# Editing an antibody Fv against a BACK domain-containing protein

The target is a BACK domain-containing protein from Mytilus, possibly a single domain of it: MDIFQCAEKYGVAQLADQCKREIQDCLQRPFNYIEIFRYSKQIHLEYVYNTTLSIIATEFETVVKNKNFMSLTAEELTIFLQKADSILIDELTLFKTLDKWATAQCKLNDKSPSGEEKRQELGPLLFQVRIPLIPLQTFSDEVVGTGLLTNHEQLTLFKYYSGVKKSATSVCGFSLKPRRQKIEEGRWKSPKKRSYIANW

The starting binder is an antibody Fv, made of heavy-chain and light-chain variable domains: VH: EVQLVESGGGLVQPGGSLRLSCAASGFTFRFFDMNWVRQAPGKGLEWVGQIKNRANRYTTHYAESVKGRFTISRDDSKNSLYLQMNSLKTEDTAVYYCARRAILYRALDYWGQGTTVTVSS VL: DIVMTQTPLSLSVTPGQPASISCKSSQSLVDKDGHNFLNWVLQKPGQSPQRLIYEVSKRFSGVPDRFSGSGSGTDFTLKISRVEAEDVGVYYCMQTVDGPTFGQGTKLEIK

Folding the sequences together gives this model.
């Protein structure tokens, strides 16, 4: 949607109202989250930018299927993952998504998607996955073979899974903190209110 | 077309309970904060409470006059908003409206037709 | 709670003439960014409430430009430049700084 073309057609005051309604409609469609994020950042629409980030966090399973996901820069993806506790996605699914993203970055840069090349593309993003929360059998079957972890990291994680624990908060930089799960809504009852925010 | 349809109103004795429902259609329900507003016979509008959207973790806030007696809930899979009313008083007699808060405005942009609750002995 | 006080509570207007409704809040409706969270809502006879104006002066889509809002802080005004038969109903001001509260309503009638 070209907001500048709307400005010429409707005048400034009507443009503001029309654009907010159009953006609100677009936020209801999963295909548009990344586009709205980029646009709101470009033109400094702080409220839209922050609202879109909150939606991206809770709709992350849908966002990773978006056609524009593989075109996200490492900076953009870092911004999304900064909502660490608010991201509603299974840890294995997040790991596989980052593996696919790294593979796509390697191909864009004419590199073979080896474990080392993928790890280089991810950099700090790899540590956004809370690998210790992945069950041992799944870790062995689906994480080790990707080549994303060093031999030292793999050994340390296997020691952790076997009950040899050296840290209460992390294993080789991978967080042990549980991520917020999808909420099973009560059919007629809200969660117990813990927010003291009076803002409407 | 955005539609909000309330149901579940009726006659109830003081001290009783009643559960209202609001069926939503024509928009992606999980993205919107939802509100209940009531109107006593011949009187003005009174906000009852709200439940935040999924992104804001479904937190609730209530008017002081109903706090502790009313509970708002929602089921996004059924596009439904609920109001559980307990310990009802005669002053709770009103038409109850379901109302949607806009995503980008601090305003109620769509209202239902209302359902009538009468609390009398 | 923020108390909203409307005047007049009833208004009878000849078609084509202007109308003005005052709304006063018990405390400032200004947020830290300078926005005033004052809305106007219309309830036509036998109908549900409907949106009219948000943030003091901004009209929702489909609201005629004869409706205008003004004011800041604690004092706000809704004006209708040329009242038409379809404008009959009860007008409520509403604050959305915190849990919403409404004015008592102003009933607009046509003579």

The site has a helical part and a loop part. The target's helices supply charged and polar residues such as Asp17, Lys20, Arg21, Gln24 and Glu59, alongside nonpolar Ile23, Leu27, Val48 and Ile55. Its loops supply Leu88, Arg180, Asn199 and Trp200, among others. Numbering is sequential along each chain and follows no antibody convention.

Nothing here is measured experimentally: all structures and binding effects are computational predictions. Each mutant is compared with the baseline, the best design so far. Initially this is the starting Fv, which cannot be placed reliably on the target.

## Heavy-chain p.Leu104Phe

When heavy-chain p.Leu104Phe is modeled, the complex is greatly stabilized. The binder now has a defined position, with Phe104 in CDR-H3 nestled against target Lys20, Ile23, Gln24, Leu27, Val48 and Thr51.

These helical residues offer a largely nonpolar surface, since even lysine and glutamine have hydrocarbon stems. A broad, flat ring plausibly fills it better than branched leucine. This mutant becomes the baseline.

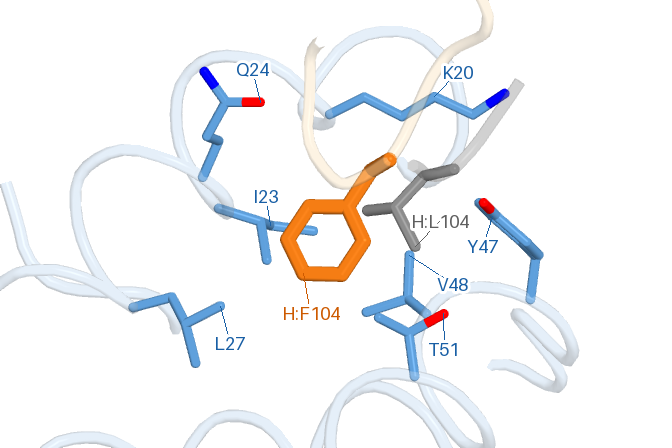
Heavy-chain p.Leu104Phe, with the old side chain gray, the new one orange, and target residues including Ile23, Leu27 and Val48 blue. Dashes in these pictures mark polar contacts in a single prediction; the description keeps to bonds found in a majority of the models.

## Heavy-chain p.Ala107Asp/p.Asp109Arg

Heavy-chain p.Ala107Asp/p.Asp109Arg is a large predicted regression from the baseline. Beforehand, CDR-H3 Ala107 grazes target Trp200 and Asp109 grazes target Gln24; afterward, no dependable binding geometry emerges. Adding one charge and reversing another may disturb the loop, but such light contacts do not establish a cause. Neither edit is kept.

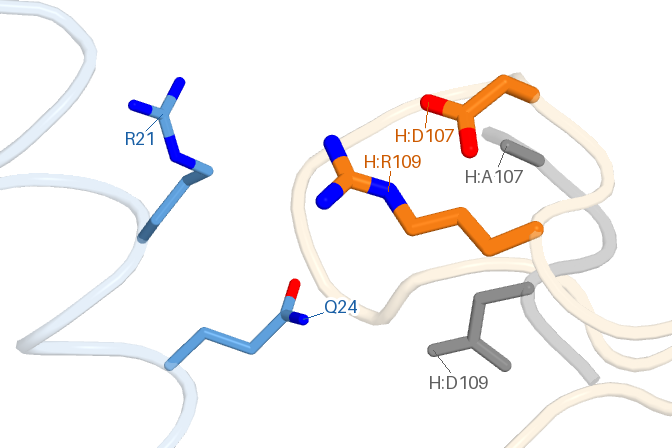
Heavy-chain p.Ala107Asp/p.Asp109Arg with target Arg21 and Gln24.

## Heavy-chain p.Thr59Asn/p.Tyr105Gln

The binder is changed by heavy-chain p.Thr59Asn/p.Tyr105Gln, and predicted binding is impaired. In CDR-H2, Thr59 has no consistent partner, and Asn59 only brushes target Lys192. In CDR-H3, Tyr105 rests against target Lys20 and Arg21, whereas Gln105 merely skims these and Gln24.

Elsewhere, light-chain Asp98 gains packing with target Ile197, but light-chain Glu55 loses its salt bridge to target Lys20. Removing a ring from two long basic side chains is a plausible cost, although the edits are not separated. The baseline stands.

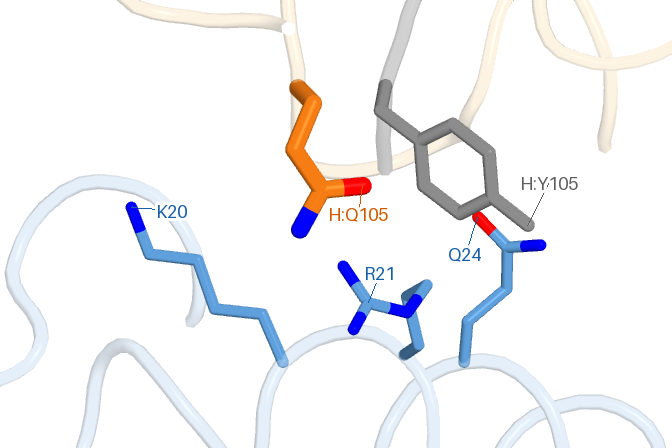
Heavy-chain p.Tyr105Gln with target Lys20, Arg21 and Gln24.

## Heavy-chain p.Ala102Val

Think of heavy-chain p.Ala102Val as a severe downgrade to predicted binding. Ala102 in CDR-H3 makes only glancing contact with target Gln24, yet the valine mutant cannot be placed with confidence. Valine branches close to the backbone and may crowd the loop, so a residue with little contact could still matter for shape. Alanine stays.

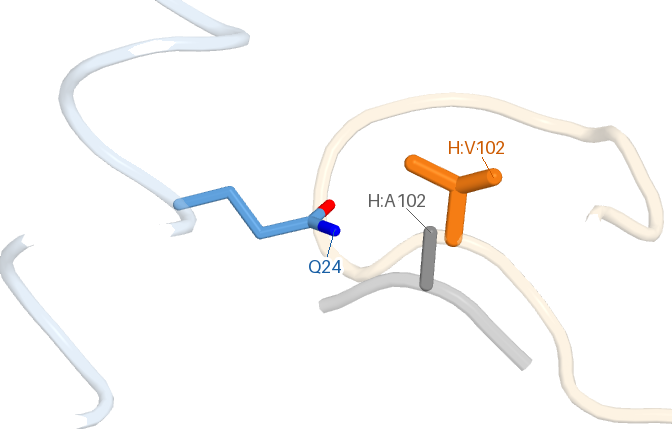
Heavy-chain p.Ala102Val beside target Gln24.

## Light-chain p.Glu55Arg

Light-chain p.Glu55Arg is expected to give a much worse binder. Glu55 in CDR-L2 forms a salt bridge with target Lys20 while lying near the like-charged target Asp17. Arginine could in principle attract that aspartate, but the mutant has no reliable binding mode. Replacing attraction to the lysine with repulsion may outweigh any benefit. The edit is dropped.

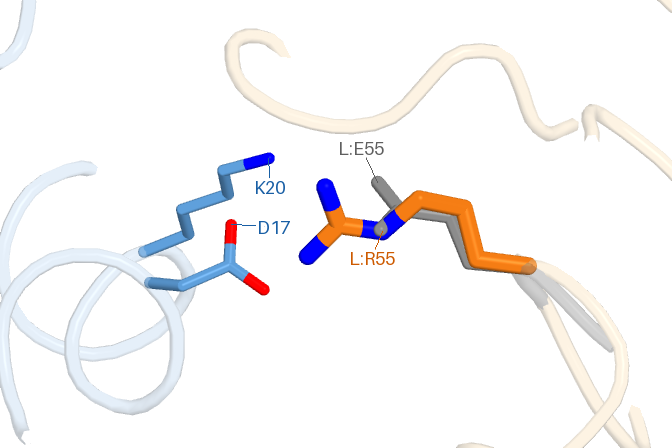
Light-chain p.Glu55Arg laid onto the baseline's pose, with target Asp17 and Lys20.

## Heavy-chain p.Phe104Gln/light-chain p.Thr96Asn

When heavy-chain p.Phe104Gln/light-chain p.Thr96Asn is modeled, the complex is strongly destabilized. In the baseline, Phe104 sits among the target's helices and Thr96, in CDR-L3, lies against target Trp200. The mutant's placement is uncertain. Both edits put polar amides at packing positions, so either could be responsible, and neither is retained.

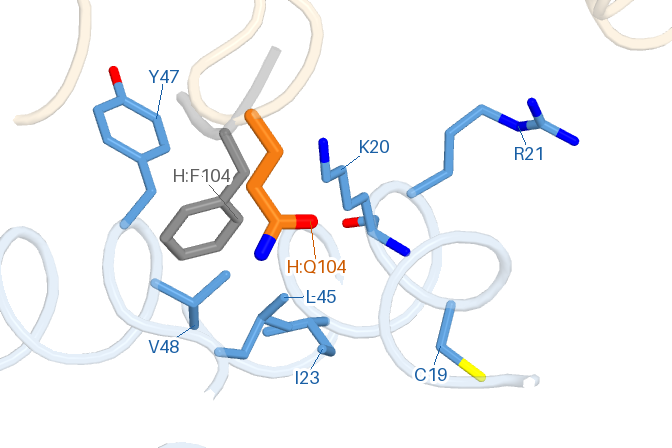
Heavy-chain p.Phe104Gln laid onto the baseline's pose, with target residues including Lys20, Ile23, Tyr47 and Val48.

## Light-chain p.Lys58Arg/p.Asp98Ile

Light-chain p.Lys58Arg/p.Asp98Ile brings essentially no predicted change from the baseline. In CDR-L2, arginine preserves lysine's salt bridge to target Asp17, as their shared charge would suggest. In CDR-L3, Asp98 brushes target Asn199 and Trp200, and Ile98 is similarly peripheral to Ile197, Ala198 and Trp200. Heavy-chain Trp47 also loses its packing against target Trp200. With no net gain, the baseline remains.

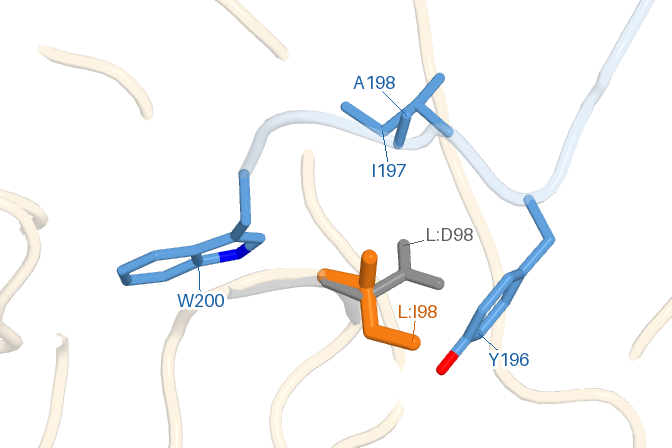
Light-chain p.Asp98Ile, with the old binder laid onto the new pose, near target Tyr196, Ile197, Ala198 and Trp200.

## Heavy-chain p.Phe104Leu/light-chain p.Arg59Ala

The binder is changed by heavy-chain p.Phe104Leu/light-chain p.Arg59Ala, and a large impairment of computed binding follows. The edits remove the well-packed CDR-H3 ring and a CDR-L2 arginine that just reaches target Arg21, leaving no trustworthy pose. The starting design, also with Leu104, has the same difficulty, so losing the ring may be explanation enough. Both edits are discarded.

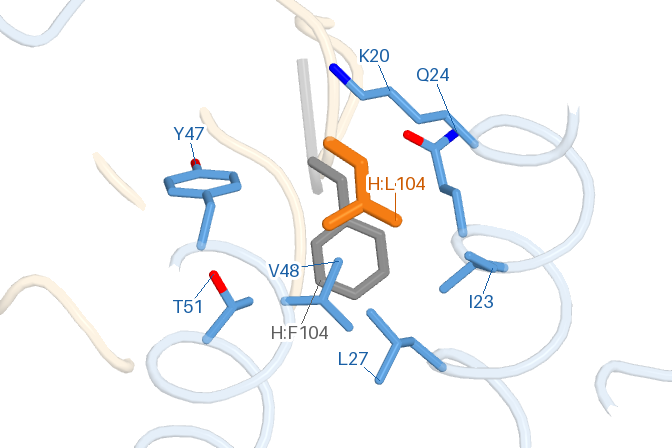
Heavy-chain p.Phe104Leu with target residues including Ile23, Leu27, Val48 and Thr51.

## Heavy-chain p.Arg100His/p.Phe104Gln

Think of heavy-chain p.Arg100His/p.Phe104Gln as a major downgrade to modeled binding. Arg100 in CDR-H3 has only marginal contact with target Gln24, while Phe104 is closely surrounded by target residues. The mutant finds no convincing position. Glutamine is again a suspect against this nonpolar patch, though again it comes with another edit. The baseline holds.

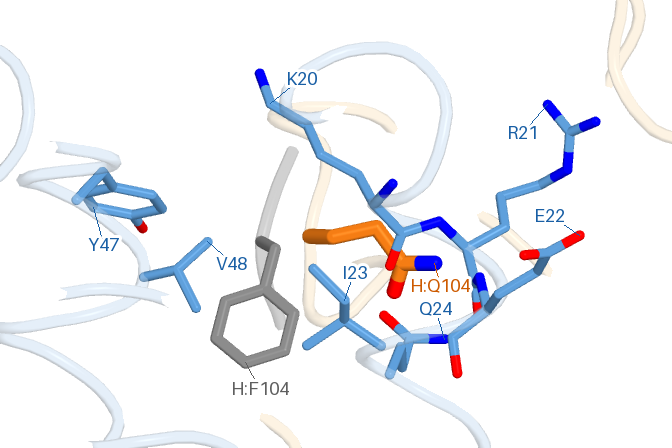
Heavy-chain p.Phe104Gln laid onto the baseline's pose, with target residues including Ile23, Gln24, Tyr47 and Val48.

## Heavy-chain p.Tyr105Trp/light-chain p.Thr96Val

Heavy-chain p.Tyr105Trp/light-chain p.Thr96Val is expected to give a much better binder. Trp105 keeps tyrosine's packing against target Lys20 and Arg21, and adds both packing and a hydrogen bond with target Asp17. Its indole offers a wider face and an NH donor. Val96, like the similarly shaped threonine, lies against target Trp200, but with a methyl replacing the hydroxyl.

Other heavy-chain contacts rearrange. Thr28 gains a hydrogen bond to target Gln28 as Phe31 loses its packing there. Arg54 gains packing with target Leu88 and loses a hydrogen bond to the backbone of target Thr58, while Ile103 exchanges target Leu27 for Ile55. Neither edit can be credited alone, and both enter the new baseline.

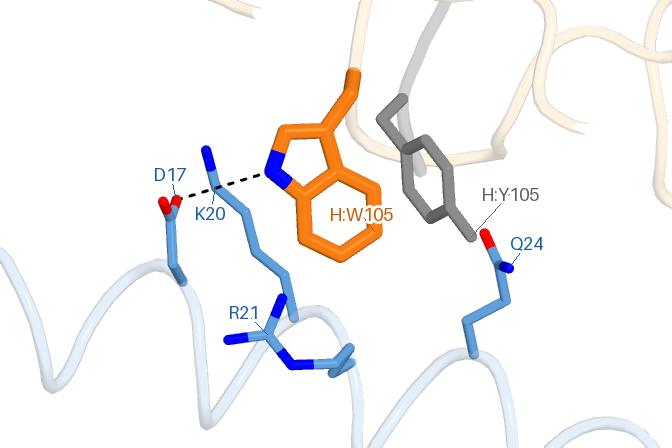
Heavy-chain p.Tyr105Trp with target Asp17, Lys20, Arg21 and Gln24.

## Heavy-chain p.Trp105Asp

When heavy-chain p.Trp105Asp is modeled, the complex is destabilized. Aspartate forms a salt bridge with target Lys20 but gives up the indole's packing and its hydrogen bond to target Asp17. The binder shifts: heavy-chain Thr28 and His61 settle against target Gln28 and Ile197, respectively, and light-chain Tyr54 loses its own hydrogen bond to target Asp17.

Broad coverage seems to be worth more than a charge pair here, even on a charged surface. Trp105 stays.

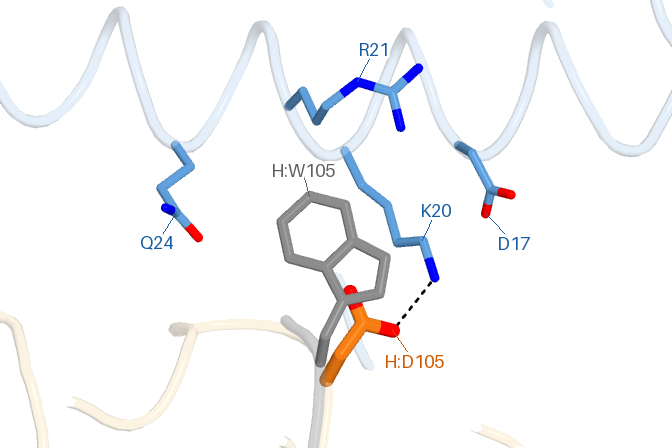
Heavy-chain p.Trp105Asp with target Asp17, Lys20, Arg21 and Gln24.

## Heavy-chain p.Lys52Gln

Heavy-chain p.Lys52Gln leaves predicted binding about level with the baseline. Lys52 in CDR-H2 donates a hydrogen bond to the backbone of target Asn199, a residue that Gln52 only grazes. The pose moves, and heavy-chain Arg54 regains its hydrogen bond to the backbone of target Thr58, perhaps compensating. The edit is not carried forward.

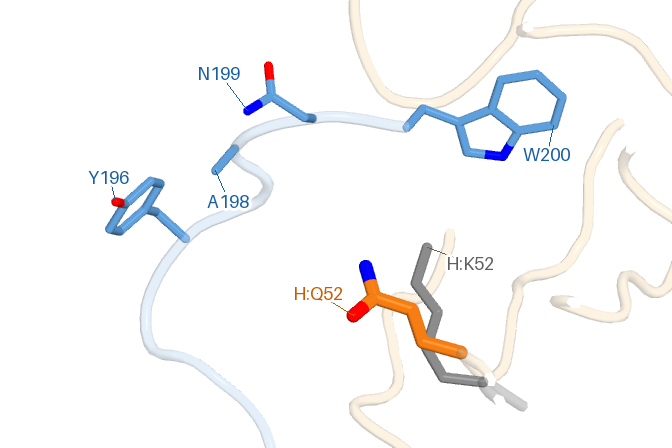
Heavy-chain p.Lys52Gln with target Tyr196, Ala198, Asn199 and Trp200.

## Heavy-chain p.Phe27Tyr

The binder is changed by heavy-chain p.Phe27Tyr, with no appreciable effect on computed binding. Either ring at this CDR-H1 position scarcely meets target Gln28, and the added hydroxyl apparently finds no useful partner. The baseline keeps phenylalanine.

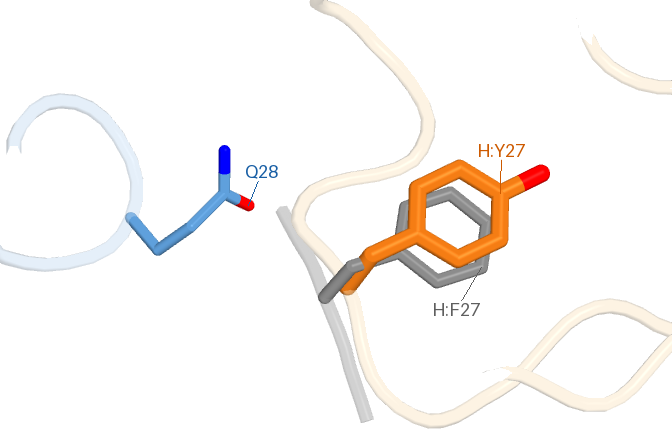
Heavy-chain p.Phe27Tyr beside target Gln28.

## Heavy-chain p.Arg57Asn/p.Phe104His

Think of heavy-chain p.Arg57Asn/p.Phe104His as a steep downgrade to predicted binding. Arg57 in CDR-H2 lies against target Arg180 despite their like charges, and Phe104 in this baseline contacts target Lys20, Ile23, Gln24, Tyr47, Val48 and Thr51. The mutant cannot be positioned reliably.

Histidine is aromatic but smaller and more polar than phenylalanine, which may suit this patch poorly. Lost arginine packing could also contribute. Neither edit is kept.

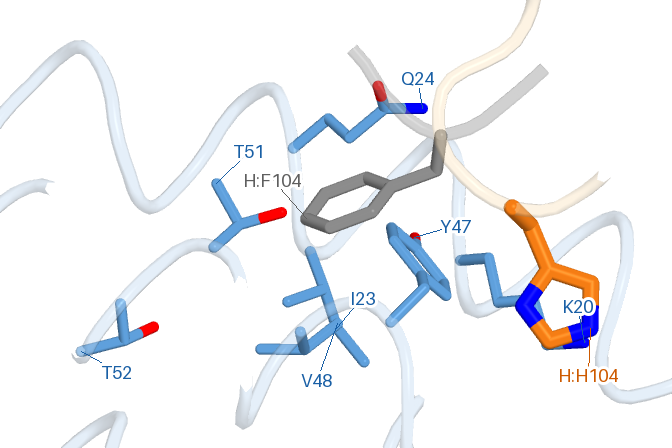
Heavy-chain p.Phe104His with target residues including Ile23, Tyr47, Val48 and Thr51.

## Heavy-chain p.Phe32Ser/p.Ala55Ile

Heavy-chain p.Phe32Ser/p.Ala55Ile is expected to give a far worse binder. Phe32 in CDR-H1 rests on target Gln24, whereas serine makes no lasting contact. In CDR-H2, isoleucine retains alanine's packing with target Ser54 and Ile55 and extends to Thr58.

The binder shifts, light-chain Tyr54 gains a hydrogen bond to target Arg21, and heavy-chain Ile103 loses its packing with target Ile55. The missing ring, the added bulk or both may unseat the loops. The baseline is unchanged.

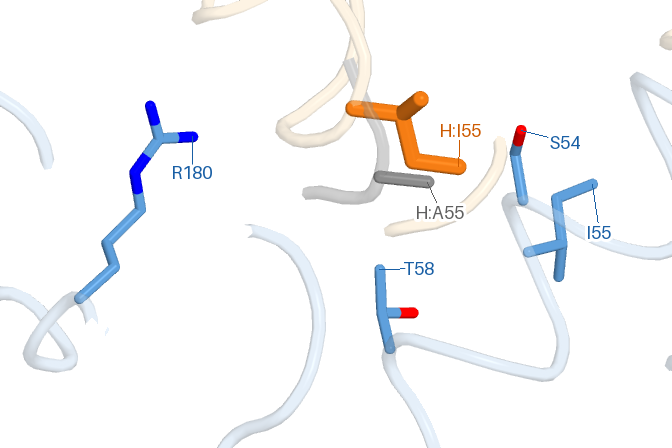
Heavy-chain p.Ala55Ile with target Ser54, Ile55, Thr58 and Arg180.

## Heavy-chain p.Leu104Phe/p.Tyr105Trp with light-chain p.Thr96Val

The best design overall carries these three edits. Its predicted binding is far better than that of the starting Fv, and its interface is modeled with confidence.

Its sequence is: VH: EVQLVESGGGLVQPGGSLRLSCAASGFTFRFFDMNWVRQAPGKGLEWVGQIKNRANRYTTHYAESVKGRFTISRDDSKNSLYLQMNSLKTEDTAVYYCARRAIFWRALDYWGQGTTVTVSS VL: DIVMTQTPLSLSVTPGQPASISCKSSQSLVDKDGHNFLNWVLQKPGQSPQRLIYEVSKRFSGVPDRFSGSGSGTDFTLKISRVEAEDVGVYYCMQVVDGPTFGQGTKLEIK

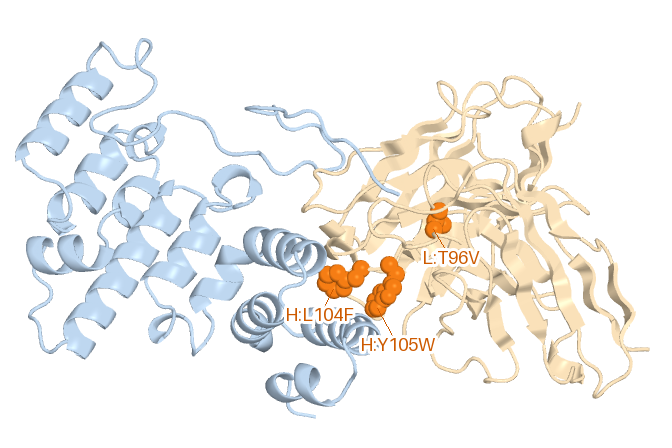
The final complex, with the target pale blue, the binder pale orange, and side chains that differ from the start as orange spheres.

## What this target wants from a binder

The predictions favor large rings in CDR-H3 against the target's helices. Heavy-chain position 104 does best with phenylalanine on the nonpolar patch around target Ile23 and Val48. Heavy-chain position 105 favors tryptophan, which covers target Lys20 and Arg21 and hydrogen-bonds to Asp17. Nearby, the light chain is best left acidic at position 55, while either lysine or arginine at 58 pairs with target Asp17.

The favored design also surrounds target Trp200 with residues including heavy-chain Asn35, Arg101 and Leu108 and the nonpolar light-chain Met94, Val96 and Pro100. Heavy-chain Arg30 and Arg54 form salt bridges with target Glu59. The individual worth of these contacts is untested.

The predictions argue against leucine at heavy-chain 104, aspartate at 105, valine in place of the small Ala102, and charge reversal at light-chain 55. With less certainty, because the edits come in pairs, they also discourage polar residues at heavy-chain 104, glutamine at 105, altered charges at 107 and 109, and shrinking Phe32 while enlarging Ala55. Across these mutants, a new contact is not predicted to make up for lost aromatic packing.